# Reworking an antibody Fv against a helical phage tail protein, one variant at a time

Target, a phage tail protein from Campylobacterales (possibly one domain of it): MKKITINGKEVTVREPKVRDMRAVAHHASEEDKEVHLIANLTGMSVDEIDDLSVQDYKKLQKELHDFLA

Starting antibody Fv, heavy then light variable domain: VH: EVQLVESGGGLVQPGGSLRLSCAASGFTFSRSLMSWVRQAPGKGLEWVANIDPKNGKTYYLDSLKGRFTISRDNAKNSLYLQMNSLRAEDTAVYYCARYNYTLFEEGKPWGQGTLVTVSS VL: DIQMTQSPSSLSASVGDRVTITCRASQGIDIDLAWYQQKPGKAPKLLLYAIDILLSGVPSRFSGSGSGTDFTLTISSLQPEDFATYYCQQLYSNPWTFGQGTKVEIK

Backbone model:
Amino acid sequence: MKKITINGKEVTVREPKVRDMRAVAHHASEEDKEVHLIANLTGMSVDEIDDLSVQDYKKLQKELHDFLA
Amino acid sequence: EVQLVESGGGLVQPGGSLRLSCAASGFTFSRSLMSWVRQAPGKGLEWVANIDPKNGKTYYLDSLKGRFTISRDNAKNSLYLQMNSLRAEDTAVYYCARYNYTLFEEGKPWGQGTLVTVSS
Amino acid sequence: DIQMTQSPSSLSASVGDRVTITCRASQGIDIDLAWYQQKPGKAPKLLLYAIDILLSGVPSRFSGSGSGTDFTLTISSLQPEDFATYYCQQLYSNPWTFGQGTKVEIK
Repeated sequence: MKKITINGKEVTVREPKVRDMRAVAHHASEEDKEVHLIANLTGMSVDEIDDLSVQDYKKLQKELHDFLA
Repeated sequence: EVQLVESGGGLVQPGGSLRLSCAASGFTFSRSLMSWVRQAPGKGLEWVANIDPKNGKTYYLDSLKGRFTISRDNAKNSLYLQMNSLRAEDTAVYYCARYNYTLFEEGKPWGQGTLVTVSS
Repeated sequence: DIQMTQSPSSLSASVGDRVTITCRASQGIDIDLAWYQQKPGKAPKLLLYAIDILLSGVPSRFSGSGSGTDFTLTISSLQPEDFATYYCQQLYSNPWTFGQGTKVEIK
């Protein structure tokens, strides 16, 4: 698990497992796969993720990228 | 696949107007922050304007404020740039850009551009 | 406004060389840095974002590093197709300014 700050709030990002990747594989677009994956790993809703700035979304992407590296 | 296709460029006299369009597909346009970026011949890249997908707030390069208007139509998956009072220094290729990338997509966040030439 | 300064403005290199290009921001930009490659007559191509996230389909010889105000694009072993102009861009605050570009030419 990793904790990061988004809009002054602490967000916990769980380490993804193969099950998590398979759970989102059915989405038609890469955008939907990623947003739903991040939602599952953080406990955020898709609506909460859609309300993030591009900058704050990139912070979540960077944590996911670092786990997958 | 993500596609961005710019159109509406052409030759226009100083003081004239043009409206650029960008047709988007392959992603959720209504969720995406969209931008115009331009490049004058032989010069570097210059950011022109942004439009926020959430609240519709717009931002402009200061020197263009009042002459250029960025807008979007989410029902048509389209981005626009209205350019008024055009000057020779506005001559450039104009690119439509998307800034909501994913980790897994192949990178084509920008279109191929449309040329605007402002000349007498 | 945040100014982005690239160094060098141009360089000449041979195939196989390790090439580094630097980008300095006039203030801290967190992780909000992107790198682009542009060949003559073509649209810019995004290589990296968030300092070091490589876009899918971009060769692994490209890498990014840095923090705060100082950032670097590295090409570990230059290939013939890498001769191009490279730009950095900050996306921390509007206006989202670009560096002036670095032209990489064959020696």

Every structure and binding outcome below was computed from modelled complexes of target and binder; nothing was measured. Binder residues carry the prefix H: (heavy) or L: (light), target residues are called "target", and numbering runs sequentially along each chain.

The site lies on helices and has two electrical characters. One part is acidic, with target E30, E31, D32, E34, D50 and D51. The other is basic, with target K58, K59 and K62. Between and beside them sit greasier spots such as target V54, L64 and L68.

The starting design roughly matched that layout. On the heavy chain, H:R31 in CDR-H1 formed salt bridges with target E31, D32 and D50, while H:L103 in CDR-H3 packed against target E34, L64 and H65. On the light chain, L:D30 and L:D52 paired with target K59 and K62, and L:I31 lay against all three lysines.

Each variant was compared with the incumbent, meaning the best design so far.

## 1. H:R31->Q

This mutation swapped the CDR-H1 arginine for glutamine, and computed binding stayed about level, so the starting design remained the incumbent. H:R31 had bridged target E31, D32 and D50; the uncharged H:Q31 kept only a light touch on target D50. In the same model, H:R98 picked up a salt bridge with target E31. That may have offset part of the lost charge pairing.

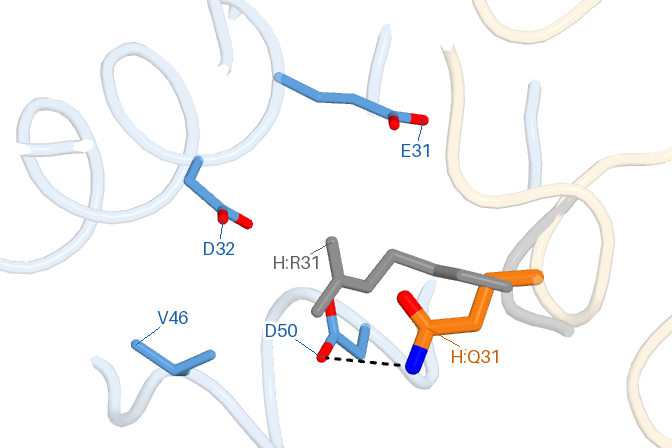
Close-up of H:R31->Q with target E31, D32, V46 and D50; the old side chain is gray, the new one orange and the target's residues blue. Each close-up shows one of several predicted models, with close polar atoms joined by dashes; the discussion ignores those that don't recur across predictions.

## 2. H:F27->P, L:I31->P and L:L91->F

This variant carried three mutations, in CDR-H1, CDR-L1 and CDR-L3, and together they were predicted to destabilize the complex severely. The incumbent stayed. Before the change, H:F27 only grazed target E31, L:I31 packed on target K58, K59 and K62, and the backbone of L:L91 hydrogen-bonded to target Q55. The variant's own pose was too uncertain to read new contacts from. Proline is rigid and may have disturbed the loops, but nothing here separates the three mutations.

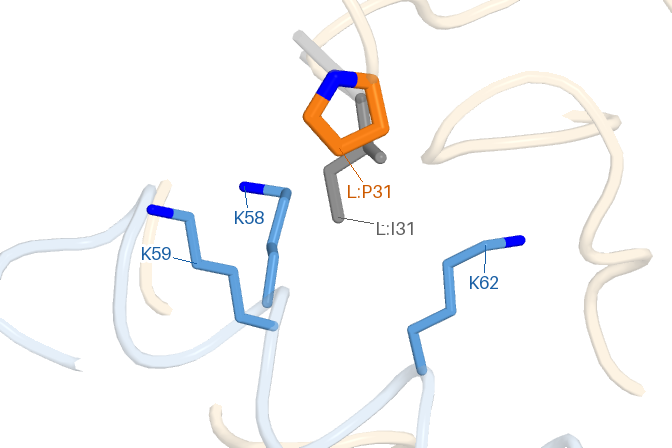
Close-up of L:I31->P, from the triple variant laid onto the earlier design's pose, with target K58, K59 and K62.

## 3. H:L103->N

Asparagine in place of this CDR-H3 leucine was expected to hurt badly, and the variant was dropped. H:L103 had packed on target E34, L64 and H65, and its backbone hydrogen-bonded to target E34. The model of H:N103 gave no dependable placement. The likely problem is polarity: asparagine is a poor substitute for a greasy side chain facing target L64.

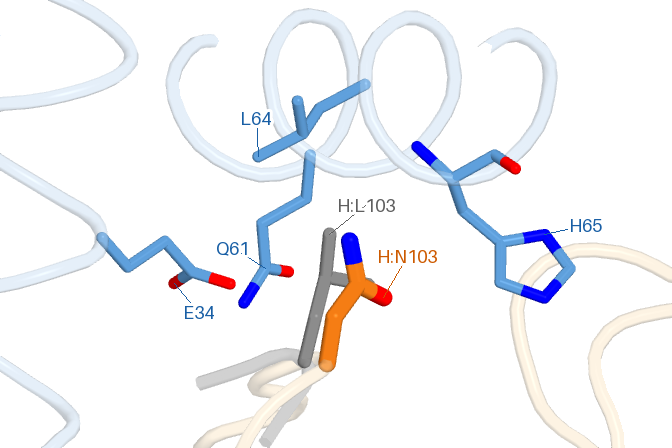
Close-up of H:L103->N with target E34, Q61, L64 and H65.

## 4. H:E105->Y

Here a CDR-H3 glutamate became tyrosine, and the variant scored far below the incumbent, which was kept. H:E105 had made only slight contact with target E30, another acid. Removing a like charge might have been expected to help, so the contacts do not explain this large loss. The tyrosine complex could not be modelled with confidence either, which leaves the cause open.

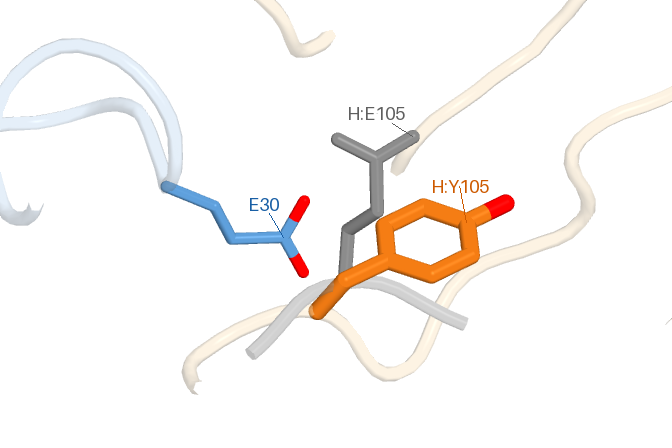
Close-up of H:E105->Y with target E30.

## 5. H:T102->V

Valine replaced threonine in CDR-H3, and this variant was predicted to bind more tightly, so it became the new incumbent. H:T102 had packed on target E31 and E34; H:V102 packed on those two and on target E30. Valine is about the same size as threonine but lacks the hydroxyl, which may suit packing against the carbon portions of the glutamates. Other contacts shifted too: L:D32 gained a salt bridge with target K58, H:R98 gained one with target E31, and H:Y99 lost its backbone hydrogen bond to target K58.

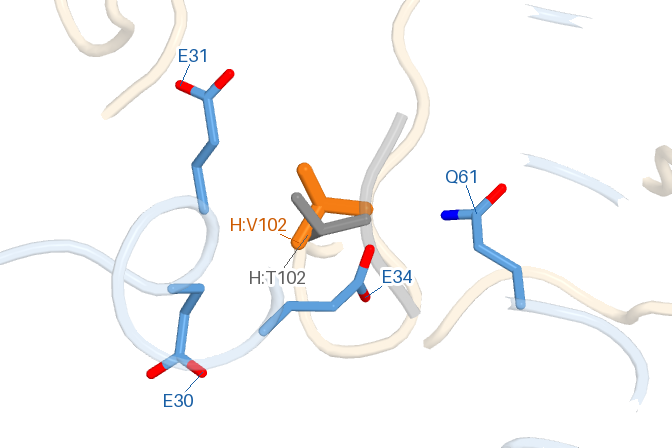
Close-up of H:T102->V with target E30, E31, E34 and Q61.

## 6. H:Y101->R

With H:V102 in place, the neighbouring tyrosine was changed to arginine, and computed binding went down sharply. The variant was not carried forward. The one clear contact of H:Y101 was a backbone hydrogen bond to target Q61, which does not depend directly on the side chain. No trustworthy pose emerged for H:R101. Trading an aromatic ring for a flexible positive charge may have upset the loop, but the contacts alone do not show it.

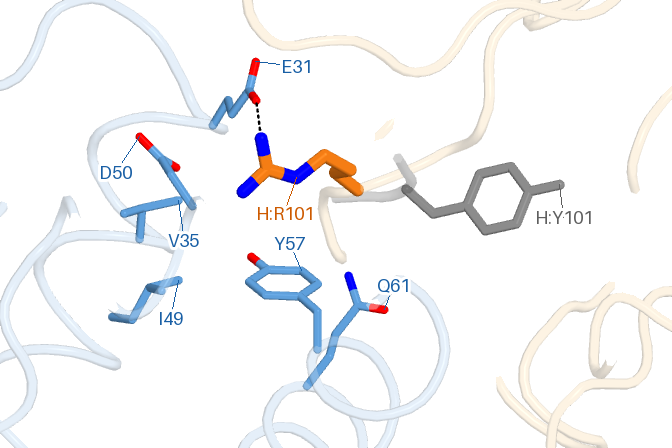
Close-up of H:Y101->R with target E31, V35, I49, D50, Y57 and Q61.

## 7. H:N100->R

Arginine at the next CDR-H3 position was predicted to bind more weakly, and the incumbent held. On paper the contacts improved: H:N100 had only brushed target V54, whereas H:R100 formed a salt bridge with target D50 and packed on target Y57. H:R31 also bridged target E31, though L:Y49 lost its packing on target Q61. The new contacts do not explain the drop, a reminder that an added salt bridge is no guarantee of a better prediction.

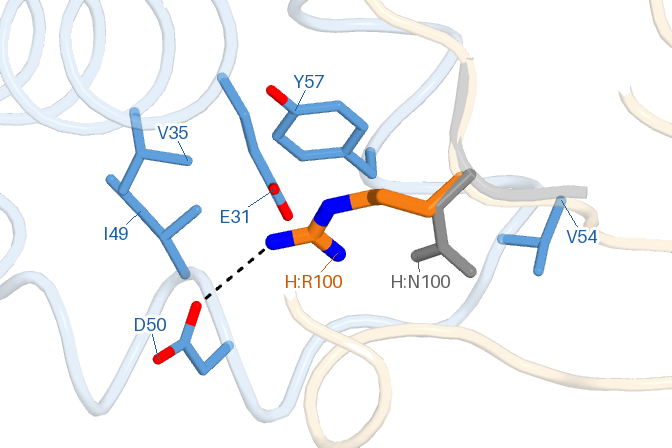
Close-up of H:N100->R with target E31, V35, I49, D50, V54 and Y57.

## 8. H:L103->Y, L:L91->I and L:Y92->P

This variant combined one CDR-H3 mutation with two in CDR-L3, and it scored far below the incumbent, which stayed in place. H:L103 had its packing on target E34, L64 and H65 at stake, L:L91 its backbone hydrogen bond to target Q55, and L:Y92 only a faint touch on the same target residue. The modelled pose was too unsure to show what replaced them. Tyrosine's bulk or proline's rigidity could be to blame, but the mutations were never separated.

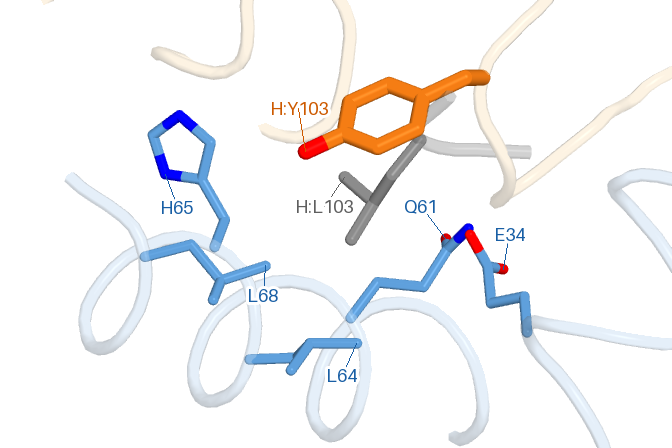
Close-up of H:L103->Y, from the triple variant laid onto the earlier design's pose, with target E34, Q61, L64, H65 and L68.

## 9. L:L91->D

Aspartate replaced the CDR-L3 leucine, and the change was predicted to stabilize the complex. It became the incumbent. The backbone hydrogen bond to target Q55 survived, and the new side chain added a salt bridge with target K58. Opposite charges meeting is the simplest explanation. Elsewhere, H:Y99 now packed on target V54 and hydrogen-bonded to target K58, while H:R31 no longer packed on target D50.

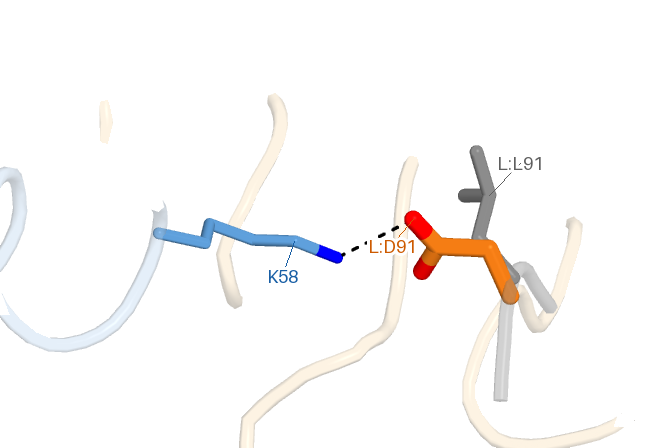
Close-up of L:L91->D with target K58.

## 10. H:L103->D

Putting aspartate at the CDR-H3 leucine position was expected to hurt, and by a wide margin, so the incumbent was kept. H:L103 had packed on target E34, Q61, L64 and H65; H:D103 held no lasting contact with the target. Aspartate gives up the greasy surface and brings a negative charge towards target E34, and both would plausibly count against it.

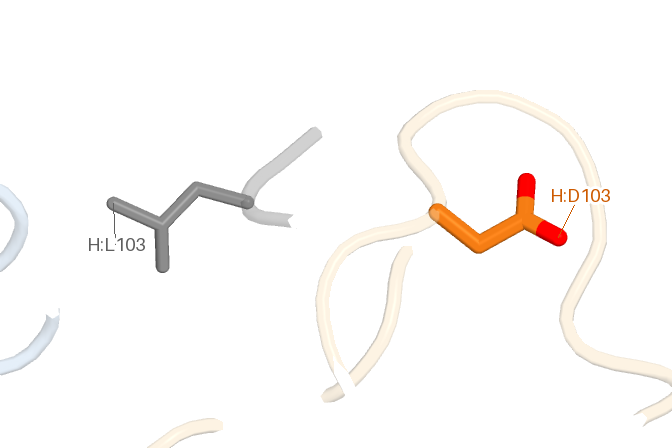
Close-up of H:L103->D, with the old binder laid onto the new pose and no target residue close enough to be drawn.

## 11. H:Y99->E, H:N100->G and L:L55->Q

Two CDR-H3 mutations and one in CDR-L2 were made together, and computed binding went up; all three were carried into the new incumbent. H:Y99 had packed on target V54 and hydrogen-bonded to target K58, but H:E99 merely grazed target V54. H:G100 kept the light touch that H:N100 had there, and light-chain position 55 had no steady contact before or after. H:Y101 gained packing on target K58, yet several other contacts vanished, including the H:R98 salt bridge with target E31. The contacts do not account for the gain, and no single mutation can be credited.

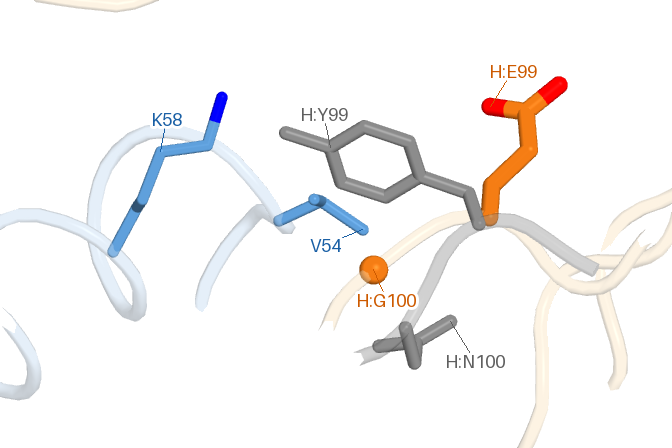
Close-up of H:Y99->E and H:N100->G with target V54 and K58.

## 12. L:D52->N

Asparagine in place of this CDR-L2 aspartate left the prediction essentially unchanged, and the incumbent stayed. L:D52 had formed a salt bridge with target K62; L:N52 answered with a hydrogen bond to the same lysine. A polar partner seems to be nearly enough here, even without the full charge.

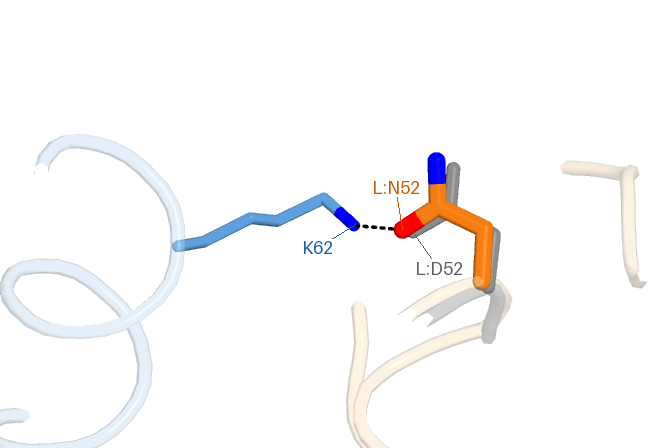
Close-up of L:D52->N with target K62.

## 13. H:L103->K

Lysine was tried at the CDR-H3 leucine position, and the variant scored below the incumbent, so it was set aside. The packing on target L64 and H65 disappeared, leaving H:K103 with a weak touch on target E34. H:F104 also lost its packing on target L68, although H:R98 regained a salt bridge with target E31. A positive charge near an acid looks sensible, but it apparently did not repay the lost greasy contact.

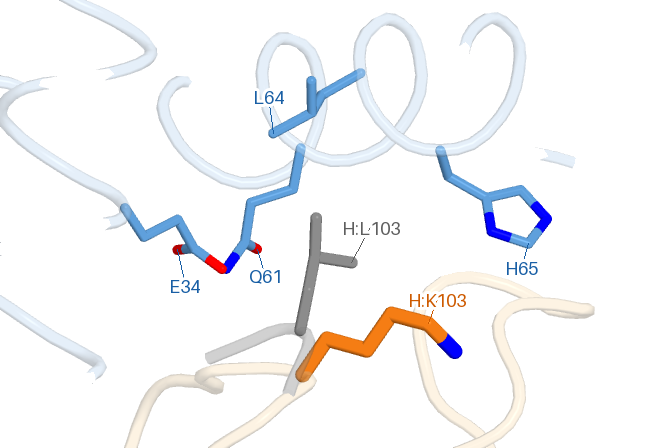
Close-up of H:L103->K with target E34, Q61, L64 and H65.

## 14. H:L103->R

Arginine at the same position was also predicted to bind more weakly, and the incumbent was retained. H:R103 only skimmed target E34 and H65, where leucine had packed firmly. The side effects matched those of lysine: H:F104 came away from target L68 and H:R98 bridged target E31. Again, charge seems a poor replacement for a compact nonpolar side chain.

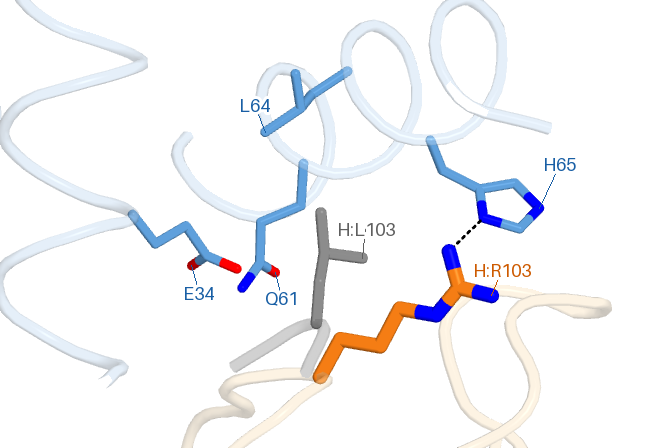
Close-up of H:L103->R with target E34, Q61, L64 and H65.

## 15. H:F27->Y, L:D52->S and L:D91->L

This variant joined mutations in CDR-H1, CDR-L2 and CDR-L3, and the set was predicted to destabilize the complex strongly; the incumbent stood. H:Y27 lost the faint touch on target E31. L:S52 exchanged a salt bridge with target K62 for a hydrogen bond. L:L91 kept the backbone hydrogen bond to target Q55 but gave up the salt bridge with target K58. That lost charge pair is a plausible contributor, though the three mutations cannot be told apart.

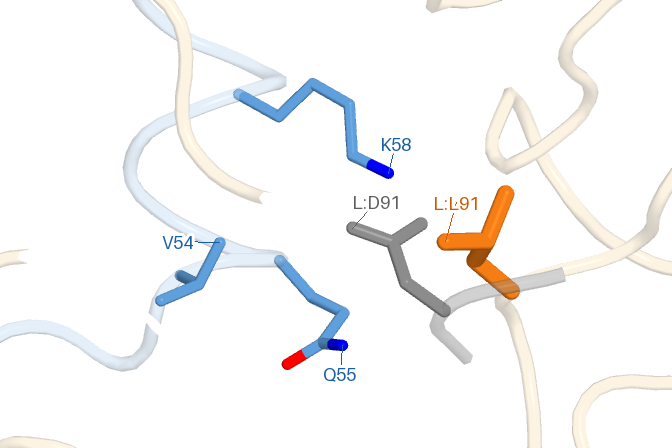
Close-up of L:D91->L with target V54, Q55 and K58.

## The best design

The best design overall was the variant from trial 11. It carries H:T102->V, L:L91->D, H:Y99->E, H:N100->G and L:L55->Q, and it is predicted to bind far more tightly than the starting design, with a confidently modelled interface.

Best design, heavy then light variable domain: VH: EVQLVESGGGLVQPGGSLRLSCAASGFTFSRSLMSWVRQAPGKGLEWVANIDPKNGKTYYLDSLKGRFTISRDNAKNSLYLQMNSLRAEDTAVYYCAREGYVLFEEGKPWGQGTLVTVSS VL: DIQMTQSPSSLSASVGDRVTITCRASQGIDIDLAWYQQKPGKAPKLLLYAIDILQSGVPSRFSGSGSGTDFTLTISSLQPEDFATYYCQQDYSNPWTFGQGTKVEIK

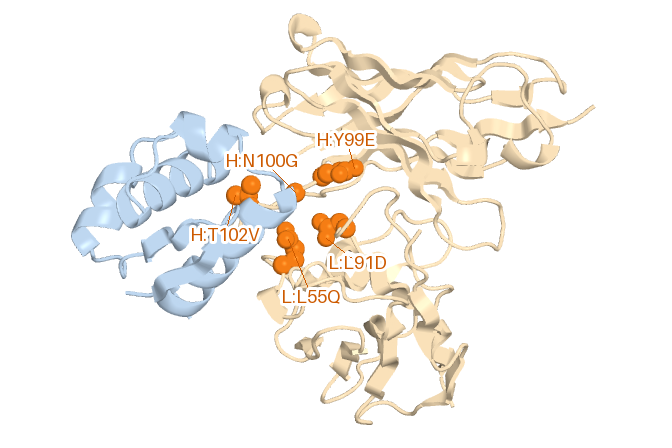
The whole final complex, with the target pale blue, the binder pale orange and the side chains that differ from the start shown as orange spheres.

## What this target wants from a binder

The predictions favor a greasy anchor at H:103. Leucine packs there on target E34, L64 and H65, and asparagine, aspartate, lysine and arginine each scored lower on their own; tyrosine also failed, but only in company. Beside it, valine at H:102 was favored over threonine against the target's glutamates.

Facing the lysines, the light chain does well with acids. Aspartate at L:91, reaching target K58, was favored over leucine. At L:52, aspartate and asparagine were about equal opposite target K62, so a polar group may suffice; serine was seen only in a losing combination.

In CDR-H3, the predictions favor keeping tyrosine at H:101 and glutamate at H:105, though the contacts do not say why. They disfavor arginine at H:100 despite its salt bridge. Glutamate at H:99 and glycine at H:100 arrived together with L:Q55, so their separate worth is unknown. H:R31 tolerated glutamine, at least in the starting design.

Avoid trading the H:103 anchor for charge or polarity, and be wary of proline in the loops, where it appeared only in variants that fell far behind. Above all, do not judge a mutation by its new contacts alone.